How does a small helical protein grip a surface that is part greasy and part charged? This site, on a mannosyl-glycoprotein endo-beta-N-acetylglucosamidase-like domain-containing protein from Paenibacillus, sets aromatic rings and glycine-rich backbone among lysines and arginines. A binder has to cover the nonpolar parts while giving any polar group it buries a partner to replace water.

The target sequence is: MDKYSKSALNAVRYMQSNRTESPVEAWYIATGEQFGEGSWGQAKGCPRTAFLGICEEGLVKGVKPGRYNKRPHSLNKQYALHAIALFKQDASNIQRSNKELWSLVTRGKNIQSNYQVEMVKALWAENLIV

The starting design, a 71-residue minibinder that meets the target with two helices, is: NEELEELREELAIMLEDFAEEVSDAITHYERYVRGNPKLAERFLRAMRADFRKMAEEFREKLEEYREALRQ

All structures and binding effects here are computed predictions, not experimental findings. Each step makes one mutation in the parent, meaning the best design so far, and is judged against it.

The binder's Asp50, in helix 2, rests against the target's Trp40 and Lys44, with a hydrogen bond to the first and a salt bridge to the second. Would ordering Asp50Met give a better binder? No, the prediction is a worse one. Methionine still touches Trp40 but makes neither polar bond, and the binder's Phe51 loses contact with that ring. Nonpolar contact seems a poor substitute for the carboxylate.

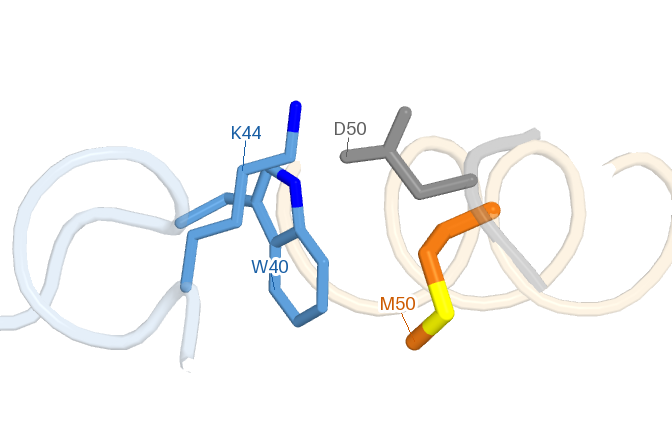
Asp50Met beside the target's Trp40 and Lys44, with the old side chain in gray, the new one in orange and target residues in blue. The close-ups each come from a single predicted structure, whose polar contacts are dashed; the text counts only contacts that most of the models share.

One turn away, the binder's Ala46 also lies against the target's Trp40. Would Ala46Asp bind more weakly than the parent, or more strongly? Probably neither, as the two are predicted to be roughly equal. Aspartate keeps the contact and finds no new partner, which suggests that this spot tolerates a short, charged side chain without rewarding it.

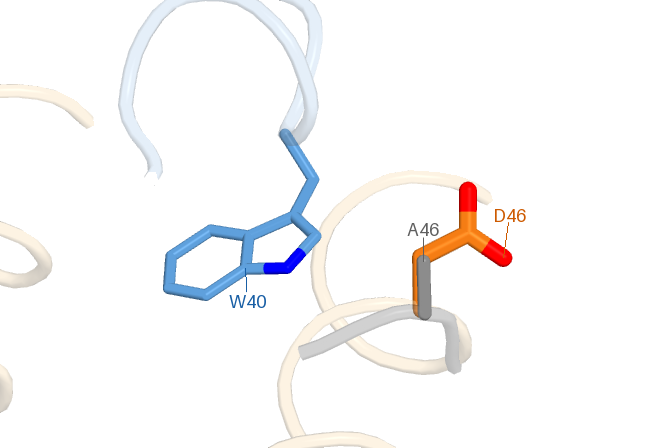
Ala46Asp beside the target's Trp40.

In helix 1, the binder's His28 sits on the target's Gly38 and Ala43. Would His28Phe count as affinity maturation? Yes, predicted affinity improves. Phenylalanine keeps those contacts and also reaches the target's Gln42 and Tyr28, while the binder's Tyr32 lets go of Tyr28. A larger, nonpolar ring probably covers this patch better and costs less to take out of water. His28Phe is carried forward into the parent.

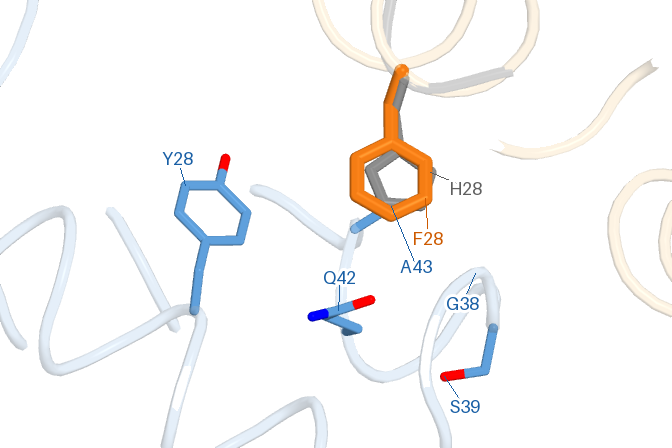
His28Phe among the target's Tyr28, Gly38, Ser39, Gln42 and Ala43.

The binder's Glu20, in helix 1, leans on the target's Lys70 and forms a salt bridge with its Arg71. Does Glu20Asn bind more tightly than the parent? No, it is predicted to bind less tightly. The shorter, neutral asparagine only rests against Arg71. The binder's Glu16 and Asp17 also lose their salt bridges to that arginine, although Asp24 gains one. Glu20 may help hold Arg71 where several acids can share it.

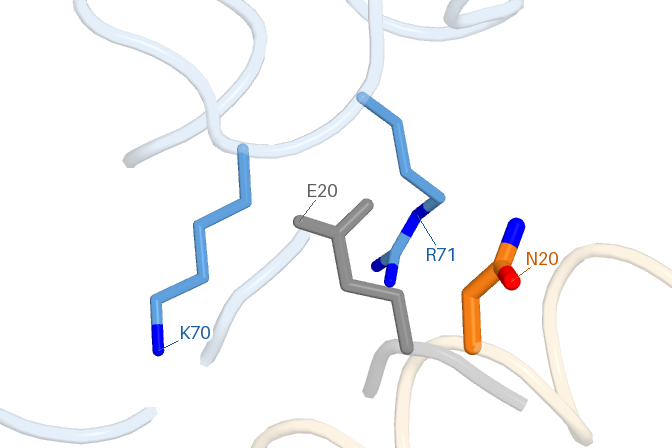
Glu20Asn beside the target's Lys70 and Arg71.

The binder's Ala40, in helix 2, has no lasting contact with the target. Would Ala40Ser be a better design to order? No, it is expected to be equivalent. Serine makes no steady contact either, so this small change appears to go unnoticed at the interface.

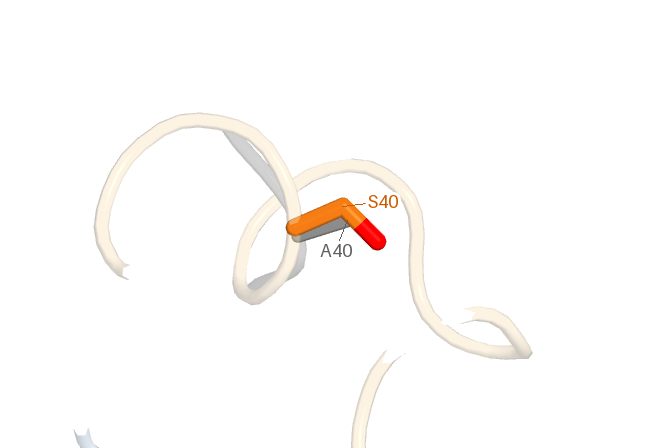
Ala40Ser, with no target residue near enough to be drawn.

The binder's Phe43, in helix 2, fits against the target's Ser39, Trp40 and Ala43. Would Phe43Thr weaken binding or strengthen it? The prediction is much weaker binding. Threonine only grazes the target's Gly38 and Trp40, and a contact gained far away, between the binder's Glu60 and the target's Asn110, does not compensate. The small side chain probably leaves empty the space that the ring fills.

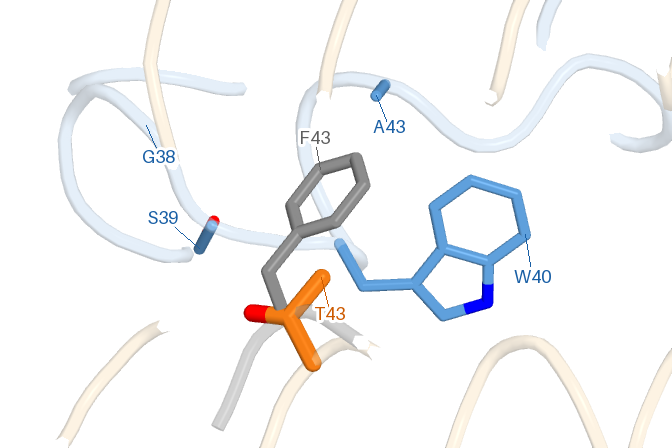
Phe43Thr near the target's Gly38, Ser39, Trp40 and Ala43.

Methionine offers a long, nonpolar chain in place of that same ring on the target's Ser39, Trp40 and Ala43. Does Phe43Met mature affinity? No, predicted affinity falls steeply. Methionine keeps only the Trp40 contact, and the binder's Phe28 loses touch with the target's Tyr28. Together with the threonine result, this suggests that the position needs the broad, rigid shape of a ring as well as nonpolar character.

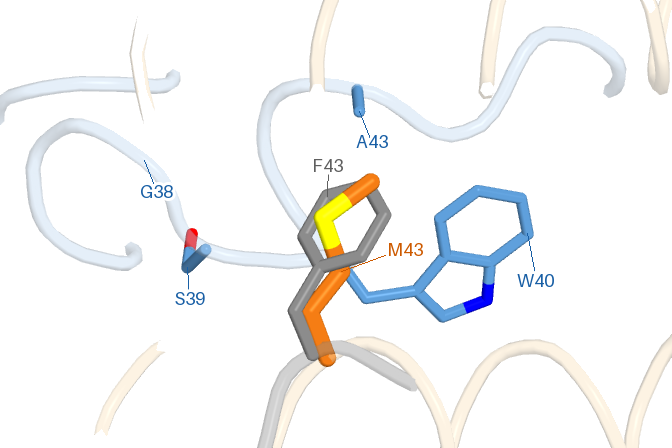
Phe43Met near the target's Gly38, Ser39, Trp40 and Ala43.

The binder's Ala46 offers only a methyl group to the target's Trp40. Does Ala46Ile bind more tightly? No, less tightly, by prediction. Isoleucine touches the same tryptophan, so the contacts alone do not explain the loss. Since aspartate is tolerated here, one possibility is that a bulkier side chain, branched close to the backbone, crowds the ring.

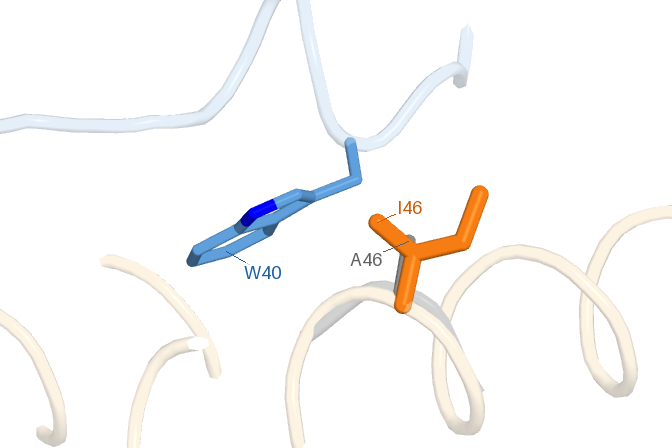
Ala46Ile beside the target's Trp40.

The binder's Glu16, in helix 1, lies along the target's Arg71 and forms a salt bridge with it. Would ordering Glu16Ser give a better binder? No, a worse one is expected. Serine still touches Arg71 but cannot pair with its charge. The lost salt bridge is the likely cost, and serine's weaker preference for helices may add to it.

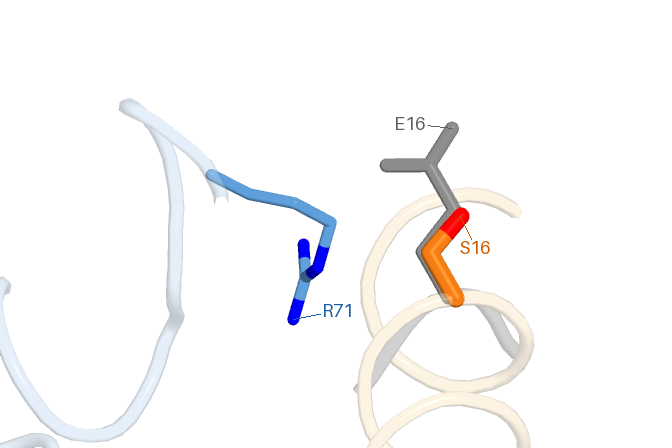
Glu16Ser beside the target's Arg71.

The binder's Asp50 bonds to both Trp40 and Lys44 of the target. Would Asp50His bind more weakly or more strongly? Much more weakly, the prediction says. Histidine touches Trp40 but makes neither bond, and the binder shifts on the target. Its Glu9 now pairs with the target's Lys109 and its Glu10 hydrogen-bonds to the backbone of Asn110. Meanwhile its Glu16 and Asp17 lose their salt bridges to Arg71, and Asp17 leaves Ser74. As with methionine, the missing carboxylate is the probable cause.

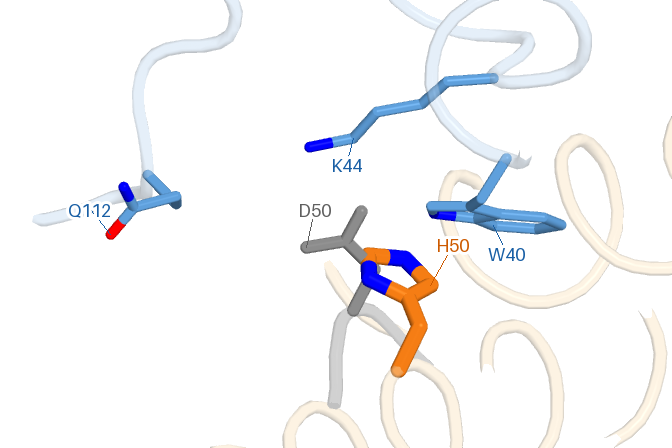
Asp50His near the target's Trp40, Lys44 and Gln112.

The binder's Glu21, in helix 1, sits against the target's Gly45 and hydrogen-bonds to the backbone of Gly45 and Cys46. Would Glu21Ala count as affinity maturation? No, it sharply erodes predicted affinity. Alanine makes no steady contact, and a new one between the binder's Met54 and the target's Cys46 does not make up for it. A carboxylate is well suited to accepting hydrogen bonds from backbone NH groups, which are probably left without a partner.

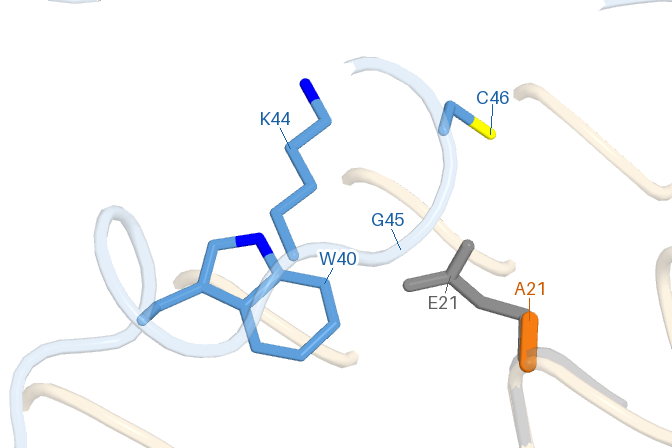
Glu21Ala near the target's Trp40, Lys44, Gly45 and Cys46.

Earlier in helix 1, the binder's Glu10 just brushes the target's Leu75. Does the charge reversal Glu10Lys bind more tightly than the parent? No, it is predicted to bind about as tightly. Lysine brushes Leu75 just as lightly. In this pose the side chain probably faces mostly water, where either charge is comfortable.

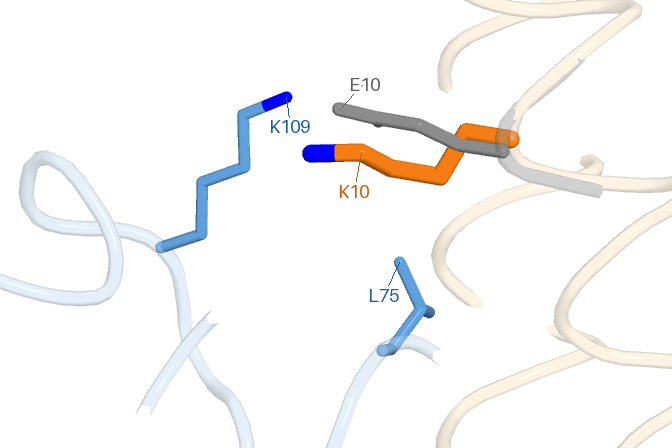
Glu10Lys near the target's Leu75 and Lys109.

The binder's Phe28 covers the target's Tyr28, Gly38, Gln42 and Ala43. Would Phe28Ser be a better design to order? No, it is predicted to be far worse. Serine keeps only a faint contact with Ala43, although the binder's Tyr32 now reaches the target's Gly38. The order of phenylalanine, then histidine, then serine suggests that this patch rewards broad, nonpolar cover.

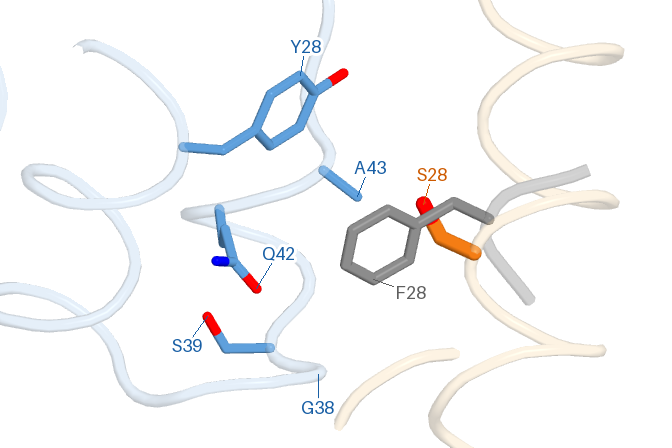
Phe28Ser among the target's Tyr28, Gly38, Ser39, Gln42 and Ala43.

Late in helix 2, the binder's Glu64 rests against the target's Lys109 and forms a salt bridge with it. Would Glu64Trp bind more weakly or more strongly? Probably neither, with the two predicted to be about level. Tryptophan finds no steady contact, so the salt bridge disappears at no evident cost. An ion pair at the edge of an interface may be worth little because water competes for both partners.

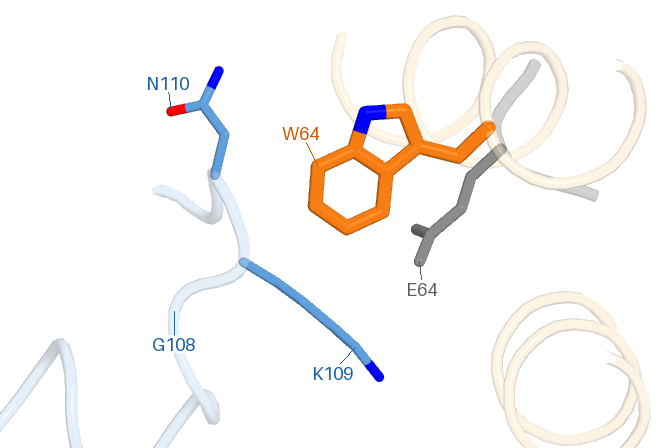
Glu64Trp near the target's Gly108, Lys109 and Asn110.

The binder's Glu21 hydrogen-bonds to the target's backbone at Gly45 and Cys46. Does Glu21Arg mature affinity? No, predicted affinity drops a long way. Arginine touches Cys46 but makes neither hydrogen bond. The binder's Glu16 and Asp17 lose their salt bridges to the target's Arg71, and its Glu20 leaves Lys70, although its Tyr32 regains the target's Tyr28. Like alanine, arginine offers no acceptor, and its positive charge probably suits these basic surroundings poorly.

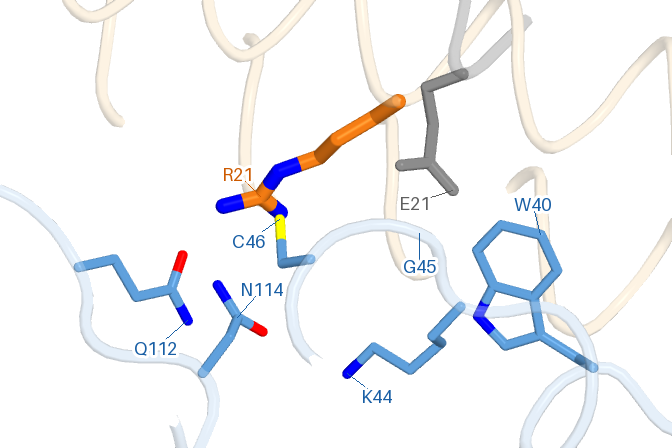
Glu21Arg near the target's Trp40, Lys44, Gly45, Cys46, Gln112 and Asn114.

The binder's Asp17, in helix 1, forms a salt bridge with the target's Arg71, touches Ser74 and hydrogen-bonds to the backbone of Leu75. Does Asp17Thr bind more tightly than the parent? Yes, it is predicted to. Threonine gives up all those contacts and only grazes the target's Cys46, and the binder settles into a shifted pose. Its Glu6 and Glu9 gain salt bridges with the target's Lys109, while Glu16 loses its bridge to Arg71, Glu20 leaves Lys70 and Lys53 leaves Gln112.

Threonine's own contact does not explain the gain, which may come from the new pose as a whole. Reaching Lys109 is evidently not enough by itself, since Glu9 also does so in the much poorer Asp50His variant. Asp17Thr is carried forward.

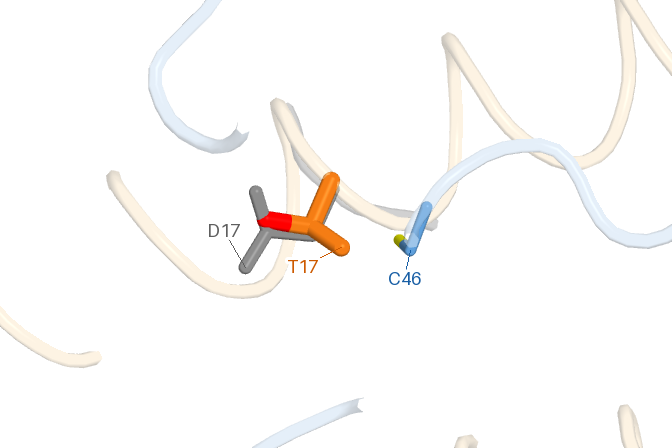
Asp17Thr near the target's Cys46, with the old binder laid onto the new pose.

The best design overall is Asp17Thr/His28Phe, which is predicted to bind better than the starting design and has a confidently modelled interface.

Its sequence is: NEELEELREELAIMLETFAEEVSDAITFYERYVRGNPKLAERFLRAMRADFRKMAEEFREKLEEYREALRQ

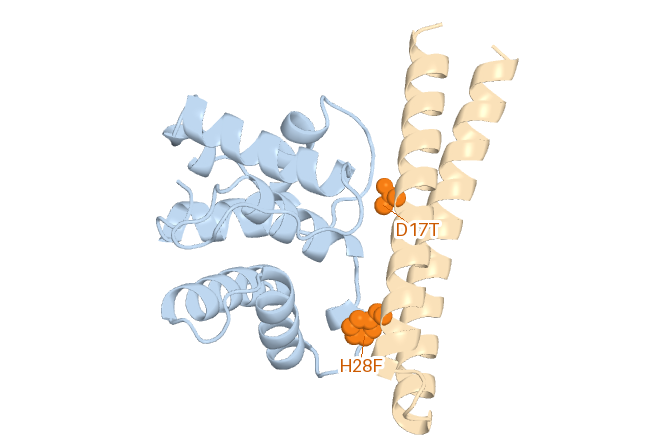
The whole final complex, with the target in pale blue, the binder in pale orange and the side chains at Asp17Thr/His28Phe as orange spheres.

What does this target want from a binder? The predictions favor two aromatic rings and two well-placed carboxylates. The binder's Phe43 lies on the target's Ser39, Trp40 and Ala43, and its Phe28 covers the neighboring patch of Tyr28, Gly38 and Gln42. Its Glu21 bonds to the backbone of Gly45 and Cys46, and its Asp50 to Trp40 and Lys44. Shrinking either ring to a small polar residue, trading Phe43 for methionine or removing either carboxylate is disfavored, as is isoleucine at binder position 46.

Along helix 1, the predictions favor acids facing the target's basic residues, notably Glu20 toward Arg71, but prefer threonine to aspartate at position 17. Binder positions 10, 40 and 64 tolerate the changes tried, and position 16 prefers glutamate to serine. These findings come from before the final shift in pose, however, after which the binder's Glu10 bonds to the backbone of the target's Asn110 and its Glu16 rests on Leu75. The predictions therefore favor keeping the rings and the carboxylates at 21 and 50, and rechecking the edges whenever the pose moves.